Interviewer: The target is a phenylacetic acid degradation-like protein from Actinomycetota, with this sequence: MLSEPPAATGDGVHILNQLGYRDLVEDDERLVMEMDNRPDLTNVRGALQGGLLATLIDIAAGRLAGRHVGPGQDVTTADMTVHFLAPVVVGPARAEATILRAGRRLIVTSVDVTDVGRDRLAARSTLSFAVLDPR

The starting antibody Fv, numbered sequentially along its heavy (HC) and light (LC) chains, is: VH: EVQLVESGGGLVQPGGSLRLSCAASGFPDNYHWMHWVRQAPGKGLEWVARILPATGSTNYADSVKGRFTISADTSKNTAYLQMNSLRAEDTAVYYCARPGDESPLSVKAYWGQGTLVTVSS VL: DIQMTQSPSSLSASVGDRVTITCRASQDISKSLAWYQQKPGKAPKLLIYSASYLASGVPSRFSGSGSGTDFTLTISSLQPEDFATYYCQQRFSLTPTFGQGTKVEIK

Computed backbone of the complex, before any changes:
């Protein structure tokens, strides 16, 4: 799902690892992860790019959804609706994913994003994941 | 215009319960995290709990986890701290606090006046 | 919990002095640090957030710096209203803990 951050001595990184996200909580009920609001990740107004927020949301939700499938099964994002309520201009962007419904064929999640430096809700989202059978 | 007012403090025996309220007025939305912070007499600040009223998300300090419950009623613009199994070390002035938006890079924090909780036999 | 250690625990200074207070985190907290001022009998007041951003209405003589584990609050020219206790708070974890405080007293 998510790759581990590279070791301190190994500086080659996957693009997703270069986004600088990190985990705070992971259990069956929720997953919390963050992405820094670095200048190289922001738009011209200093806000974290909306597409990168959507990437953070998808990773957090997908990892949580993946904890709710059986052996050999996987998940794939079927849809995502994101409501951007405020810019993330201080950061980090903190995504908290929770399960709304974990069915046999469909898992529905909610992800809320806080701008930690503003202590303010920045985005709300809902995602659904199709459950994929073993290959 | 913007105001936070705590209430519900008082004297309670060890093992007892008490419910604090934080009434908010003058805020345009419920999109900021709202915190309880306590300060024992002559001591420093200790963070207790927080809630995001718009989503219901909560977090607790280890010292109160399992004993305290934070909640919010957005229709009344009020947050609550239900304190159960109180101990002498819970004696403190309890503040509620919430940031507000001045602009994207100009944050201000609002604090109530505090309400005193005394836990003693 | 992430432990925050402030230094010094107290200091004496005169009006006009440059005052420096430090805060050390028990682990890397990036720039997720806030500074507060508290006067006796009053609620705390936010001074600095995200290590270096000045809160609304806070005089420019206050500044913050640092990243990782070591952070500094500086008052460039101490004023009579600045005699207070100062607290740092990490906002990196889901349980944003405070330092123990630094009391700034008149010399």
């Amino acid at each position: 799902m998510l790759s581990e951050p590279p070791a301190a001595t190994g500086d080659g990184v996957h693009i997703l690892n270069q986004l600088g996200y990190r985990d705070l909580v992971e259990d069956d009920e929720r997953l919390v992860m963050e992405m820094d609001n670095r200048p190289d990740l922001t738009n011209v107004r200093g806000a974290l790019q909306g597409g990168l927020l959507a990437t953070l949301i998808d990773i957090a939700a997908g990892r949580l959804a993946g904890r709710h499938v059986g052996p050999g099964q996987d998940v794939t994002t079927a849809d995502m609706t994101v409501h951007f309520l405020a810019p993330v201009v201080v950061g980090p962007a903190r995504a908290e994913a929770t399960i709304l419904r974990a069915g046999r064929r469909l898992i529905v999640t909610s992800v809320d994003v806080t701008d930690v430096g503003r202590d303010r809700l920045a985005a709300r989202s809902t995602l659904s994941f199709a459950v994929l059978d073993p290959r | 215009e913007v105001q936070l007012v705590e209430s519900g403090g008082g004297l309670v025996q060890p093992g007892g319960s008490l419910r604090l309220s934080c009434a908010a007025s003058g805020f345009p939305d419920n999109y900021h995290w709202m915190h309880w912070v306590r300060q024992a007499p002559g001591k420093g600040l200790e963070w207790v709990a927080r809630i995001l009223p718009a989503t219901g998300s909560t977090n607790y300090a280890d010292s109160v986890k399992g004993r305290f419950t934070i909640s919010a009623d957005t229709s009344k613009n009020t947050a609550y701290l239900q304190m159960n199994s109180l101990r002498a070390e819970d004696t403190a002035v309890y503040y509620c606090a919430r940031p507000g938006d001045e602009s994207p890079l100009s944050v201000k924090a609002y604090w109530g006046q505090g309400t005193l909780v005394t836990v003693s036999s | 919990d992430i432990q925050m250690t402030q230094s010094p625990s107290s200091l004496s200074a005169s009006v006009g002095d440059r005052v420096t207070i430090t805060c050390r985190a028990s682990q890397d907290i990036s720039k997720s640090l806030a500074w507060y001022q508290q006067k006796p009998g009053k609620a705390p007041k936010l001074l600095i957030y995200s290590a270096s951003y000045l809160a609304s209405g806070v005089p420019s003589r206050f500044s913050g710096s640092g990243s990782g584990t070591d952070f500094t609050l500086t008052i460039s020219s101490l004023q009579p209203e600045d005699f207070a206790t100062y607290y740092c708070q990490q906002r990196f974890s889901l349980t944003p803990t405070f330092g123990q405080g630094t009391k700034v007293e008149i010399k």

Designer: Every structure and outcome here comes from a computer prediction, and none from a laboratory measurement.

Interviewer: What happens with LC p.Arg91Asn + p.Ser93Lys, in CDR-L3?

Designer: The mutant is computed to be neutral, so the starting design remains the running best. LC Asn91 keeps the hydrogen bond to target Arg94, which comes from the binder's backbone and so should not need a particular side chain. LC Ser93 only grazes target Arg94, and lysine merely skims it and Leu24.

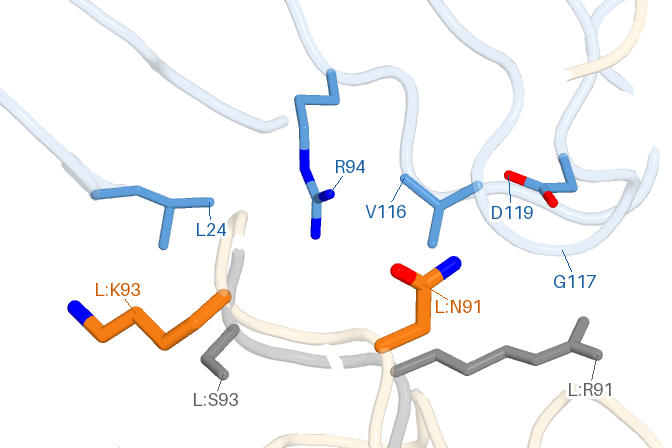
LC p.Arg91Asn + p.Ser93Lys near target Leu24 and Arg94, with old side chains in gray, new ones in orange and target residues in blue. Dashes in these pictures mark polar contacts in a single prediction; the text counts only contacts that most of the models share.

Interviewer: And HC p.Leu52Ile + p.Val107Ile, in CDR-H2 and CDR-H3?

Designer: That pair is computed to be strongly unfavorable and is dropped. HC Leu52 originally rests against target Leu121, and HC Val107 against target Arg118. The mutant has no reliable predicted binding position. Branching closer to the backbone at 52 or extra bulk at 107 might spoil the fit, but neither swap can be singled out.

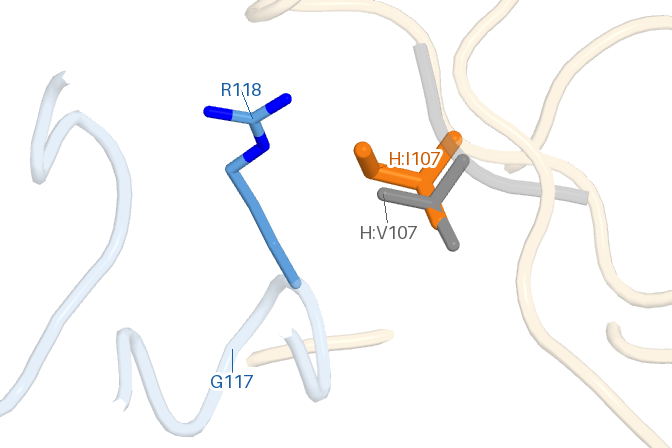
HC p.Val107Ile beside target Gly117 and Arg118.

Interviewer: How does HC p.Ser57Asp fare, in CDR-H2?

Designer: It is computed to be strongly unfavorable, and the serine stays. HC Ser57 sits at the edge of target Glu96, and with aspartate the complex can no longer be modelled with confidence. Repulsion between neighboring carboxylates is a plausible cause.

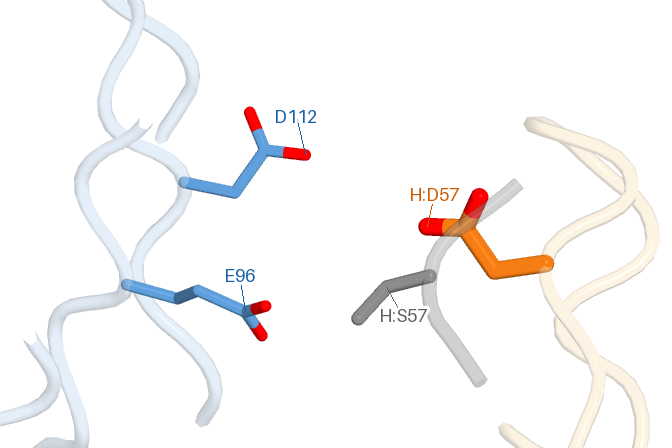
HC p.Ser57Asp near target Glu96 and Asp112.

Interviewer: What about HC p.Ala54Ile + LC p.Ser30Asn, in CDR-H2 and CDR-L1?

Designer: Together they are computed to be favorable, and this mutant becomes the running best. LC Ser30 only brushes target Asp36, whereas the longer asparagine hydrogen-bonds to it and lies against target Arg22. HC Ile54, like the alanine, hardly reaches target Leu121 and Arg124, while HC Tyr31 and Thr55 lose their packing against Leu121. The new contacts point toward the asparagine, though the swaps are not tested separately.

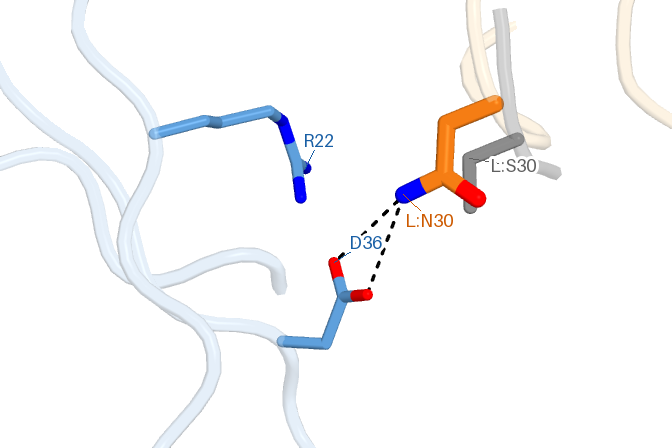
LC p.Ser30Asn with target Arg22 and Asp36.

Interviewer: What comes of LC p.Ser93Trp + p.Leu94Asp, in CDR-L3?

Designer: The result is computed to be unfavorable, so neither is kept. LC Trp93 spreads over target Leu24, Val25 and Arg30, far beyond the serine's reach. LC Asp94 forms a salt bridge with target Arg30 but gives up the leucine's packing against target Val32 and Arg94. Elsewhere, HC Trp33 loses its hydrogen bond to target Thr114, and HC Leu105 leaves target Val89. The local gains may come at the cost of the wider fit.

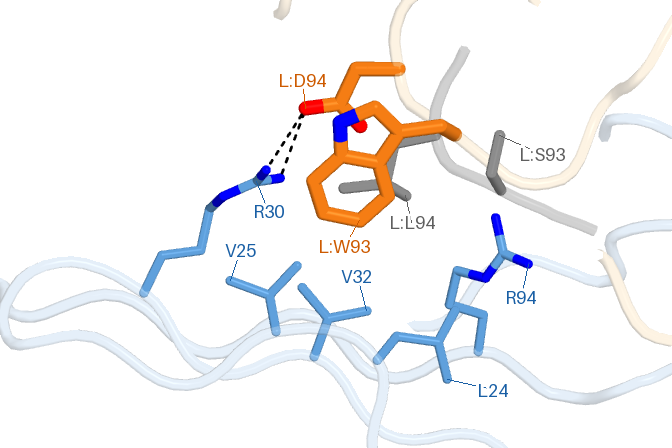
LC p.Ser93Trp + p.Leu94Asp among target Leu24, Val25, Arg30, Val32 and Arg94.

Interviewer: What does LC p.Ser32Gln do in CDR-L1?

Designer: This swap is computed to be favorable and joins the running best. Serine makes only glancing contact with target Pro92. Glutamine settles against that proline and hydrogen-bonds to target Glu34 and Arg94. Its amide can both donate and accept hydrogen bonds, which probably suits a patch where opposite charges sit together.

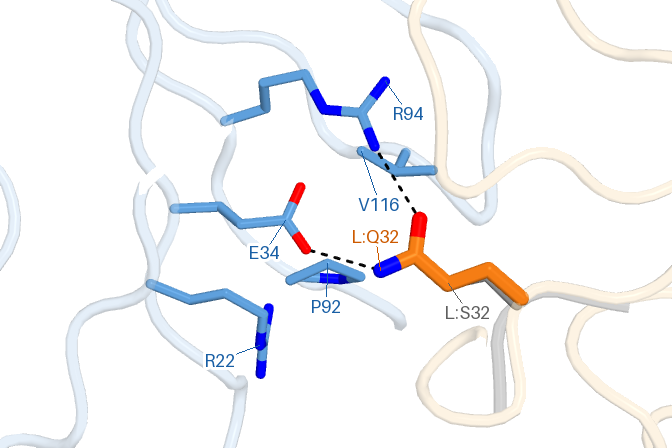
LC p.Ser32Gln with target Glu34, Pro92 and Arg94.

Interviewer: And LC p.Thr95Ala, in CDR-L3?

Designer: It is computed to be neutral, and the threonine stays. Neither side chain makes lasting contact with the target, so there seems little to gain or lose.

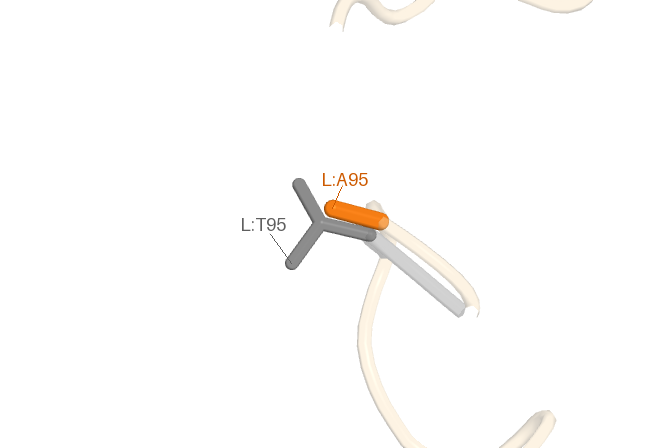
LC p.Thr95Ala, with no target residue close enough to be drawn.

Interviewer: How about LC p.Asn30Tyr + p.Tyr49Leu, in CDR-L1 and the framework?

Designer: The pair is computed to be neutral and is not carried forward. LC Tyr30 still leans on target Arg22 but lacks the hydrogen bond to Asp36. At LC position 49, contact moves from target Val90 to Gly117. LC Phe92 shifts from target Arg22 to Leu24 and Glu34, while HC Val107 and LC Leu94 lose their packing on target Arg118 and Arg94, respectively. Gains and losses may roughly cancel.

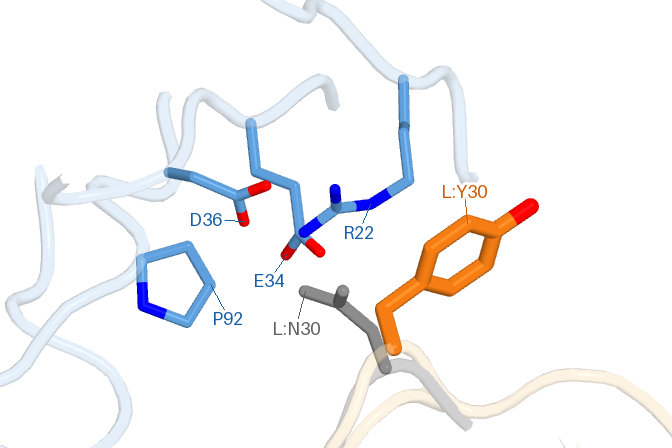
LC p.Asn30Tyr near target Arg22, Glu34 and Asp36.

Interviewer: What is the outcome of HC p.Pro99Asn + LC p.Arg91Lys, in CDR-H3 and CDR-L3?

Designer: This mutant is computed to be favorable, and both swaps enter the running best. HC Asn99 retains the proline's contact with target Asp119 and adds a hydrogen bond to the backbone of target Arg118, which proline has no donor to make. LC Lys91 preserves the backbone bond to target Arg94, though LC Leu94 slips off that arginine. The added bond is an appealing explanation, but lysine may contribute too.

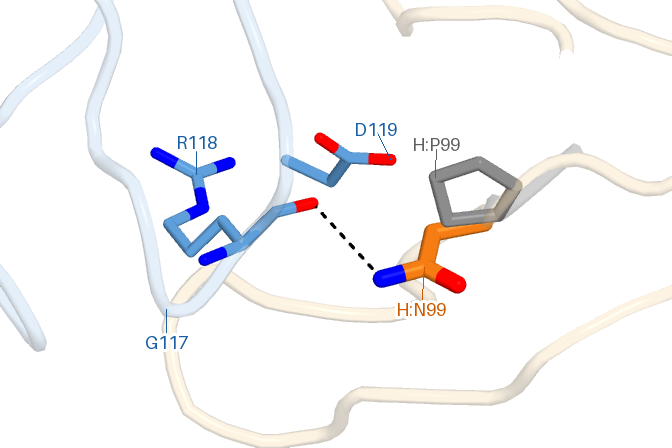
HC p.Pro99Asn beside target Gly117, Arg118 and Asp119.

Interviewer: What happens with HC p.Thr55Tyr + p.Pro104Tyr, in CDR-H2 and CDR-H3?

Designer: The combination is computed to be unfavorable and is set aside. HC Tyr55 keeps the threonine's contact with target Arg124 and adds Leu121, which HC Tyr31 also regains. However, HC Pro104 nestles against target Pro87, Val89 and Arg118, and tyrosine loses the arginine. HC Leu105 also leaves target Val89, and LC Leu94 leaves target Val32. Either large ring could be disturbing the fit.

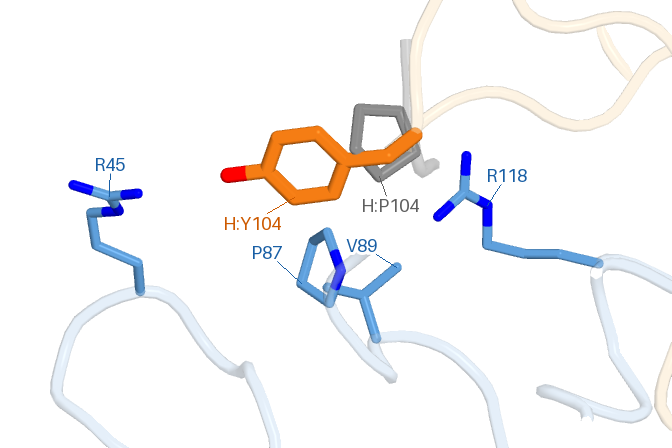
HC p.Pro104Tyr near target Pro87, Val89 and Arg118.

Interviewer: And HC p.His32Trp, in CDR-H1?

Designer: That swap is computed to be neutral, leaving the running best unchanged. Histidine lies against target Arg120, and the larger tryptophan reaches Arg118 as well. LC Leu94 regains target Arg94, but LC Asn30 loses a hydrogen bond that it makes to target Arg22 in the running best. There appears to be room for a bigger ring, without a net benefit.

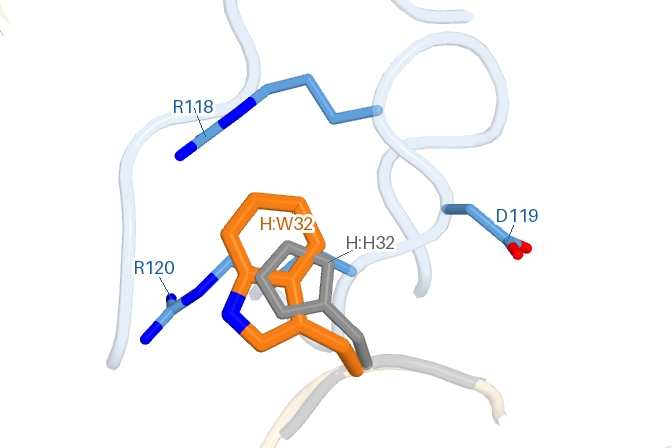
HC p.His32Trp near target Arg118, Asp119 and Arg120.

Interviewer: What does HC p.Thr55Gln do in CDR-H2?

Designer: It is computed to be unfavorable, so threonine is retained. HC Thr55 sits against target Arg124, whereas glutamine only skims that residue and Asp112. With tyrosine also part of an unfavorable mutant, a compact side chain may fit best here.

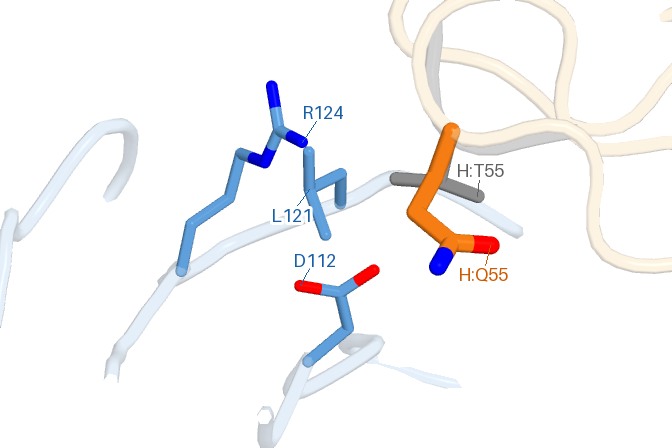
HC p.Thr55Gln near target Asp112, Leu121 and Arg124.

Interviewer: How does HC p.Asn99Glu + LC p.Lys91Arg turn out, in CDR-H3 and CDR-L3?

Designer: The mutant is computed to be unfavorable and is discarded. HC Glu99 still touches target Asp119, but now puts negative charge beside it and loses the bond to the target Arg118 backbone. LC Arg91 keeps its backbone bond to target Arg94, while LC Asn30 loses its bond to target Arg22. Repulsion is a likely cause, although restoring the arginine could also matter.

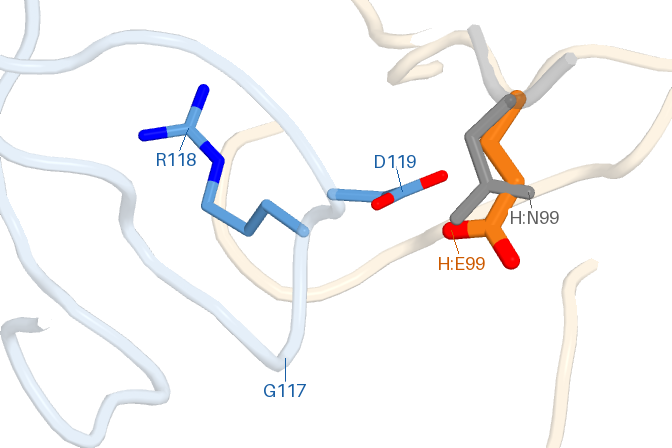
HC p.Asn99Glu beside target Gly117, Arg118 and Asp119.

Interviewer: What about HC p.Trp33Arg + LC p.Phe92His, in CDR-H1 and CDR-L3?

Designer: These swaps are computed to be unfavorable together, and both are left out. HC Arg33 keeps the packing and backbone bond with target Asp119 and adds a salt bridge, but lacks the tryptophan's hydrogen bond to target Thr114. LC His92 maintains the backbone bond to target Arg94 but loses the phenylalanine's contact with Arg22. LC Asn30 also lets go of target Arg22, and LC Leu94 of target Val32. The salt bridge apparently cannot make up for these losses.

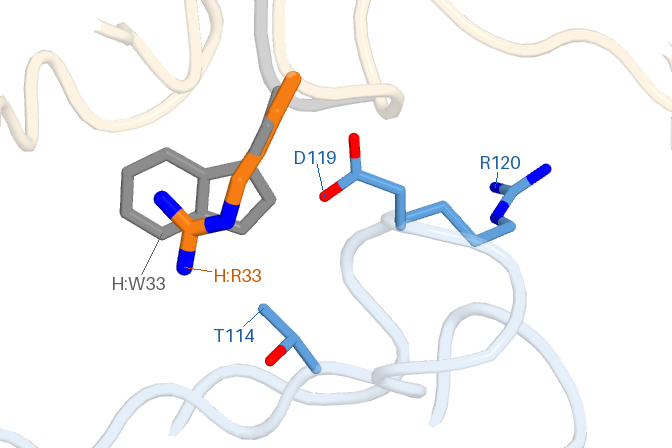
HC p.Trp33Arg with target Thr114, Asp119 and Arg120.

Interviewer: And HC p.Asp29Glu + LC p.Leu94Lys, in CDR-H1 and CDR-L3?

Designer: This pair is computed to be unfavorable, so the running best stands. HC Asp29 forms a salt bridge with target Arg120, whereas glutamate finds no stable partner. LC Leu94 covers target Val25 and Val32, and lysine trades that hydrophobic contact for a positive charge near target Arg30. LC Asn30 again loses its bond to target Arg22. Both charged replacements for LC Leu94 occur in unfavorable mutants, suggesting a nonpolar preference, though neither is tested alone.

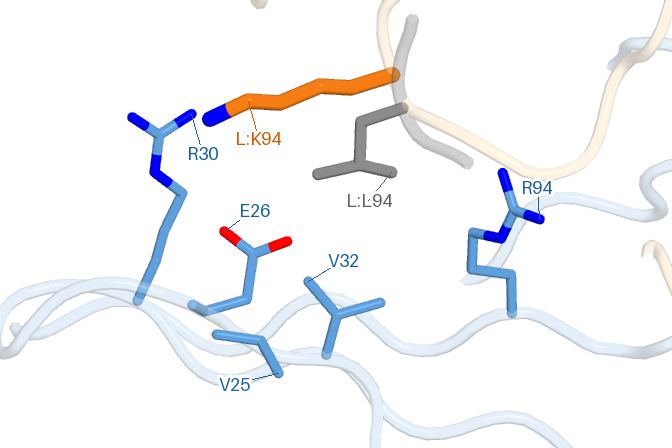
LC p.Leu94Lys near target Val25, Arg30 and Val32.

Interviewer: What comes of HC p.Tyr31Gln + p.Leu52Met, in CDR-H1 and CDR-H2?

Designer: The mutant is computed to be neutral and is not adopted. HC Gln31 hydrogen-bonds to target Arg120, where tyrosine lay against it, and keeps the backbone bond with target Leu121. HC Met52 covers Leu121 as leucine does, joined by HC Thr55. LC Leu94 leaves target Val25, and HC Asp29 loses its salt bridge to target Arg120, for which the glutamine may compensate.

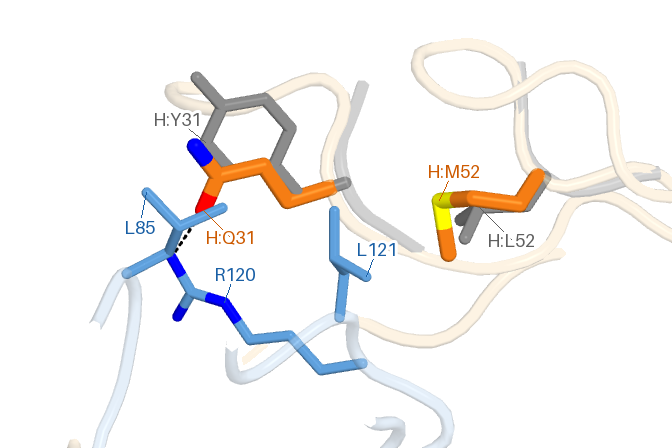
HC p.Tyr31Gln + p.Leu52Met near target Arg120 and Leu121.

Interviewer: Which design is best overall?

Designer: The one carrying HC p.Ala54Ile + p.Pro99Asn and LC p.Ser30Asn + p.Ser32Gln + p.Arg91Lys. It is computed to be far more favorable than the start, with a confidently predicted interface.

Its sequence is: VH: EVQLVESGGGLVQPGGSLRLSCAASGFPDNYHWMHWVRQAPGKGLEWVARILPITGSTNYADSVKGRFTISADTSKNTAYLQMNSLRAEDTAVYYCARNGDESPLSVKAYWGQGTLVTVSS VL: DIQMTQSPSSLSASVGDRVTITCRASQDINKQLAWYQQKPGKAPKLLIYSASYLASGVPSRFSGSGSGTDFTLTISSLQPEDFATYYCQQKFSLTPTFGQGTKVEIK

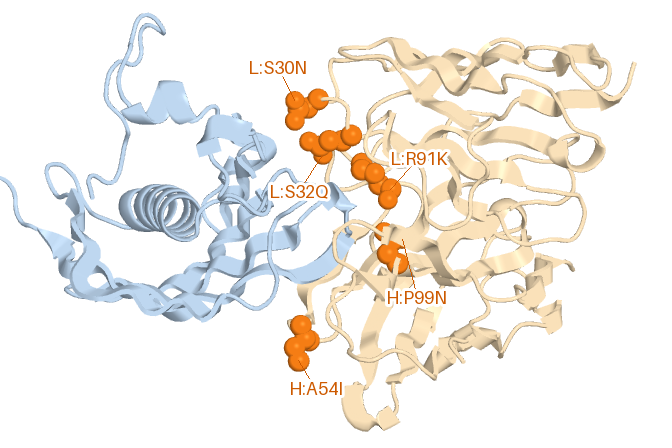
The whole final complex, with the target in pale blue, the binder in pale orange and side chains that differ from the start as orange spheres.

Interviewer: What does this target want from a binder?

Designer: The predictions favor a heavy chain fitted closely to target Arg118 through Leu121. HC Trp33, His35 and Asn99 gather around target Asp119, acidic HC Asp29 and Asp101 pair with target Arg120 and Arg118, and nonpolar HC Leu52 covers target Leu121. HC Pro104 and Leu105 rest on target Val89, while small polar HC Thr55 and Ser57 suit target Arg124 and Glu96.

On the light chain, they favor neutral amides facing mixed charges, most clearly LC Gln32 at target Glu34 and Arg94, and more tentatively LC Asn30 at target Arg22 and Asp36. LC positions 91 and 92 hold target Arg94 through their backbone, with Phe92 also lying against target Arg22 and Leu94 against target Val25 and Val32.

They disfavor an acid at HC position 57 and a glutamine at HC position 55. Paired swaps also suggest avoiding an acid at HC 99, charge at LC 94, extra bulk at HC 104, and isoleucines at HC 52 and 107 together. A new salt bridge or larger ring is not predicted to be enough when existing contacts are lost in exchange.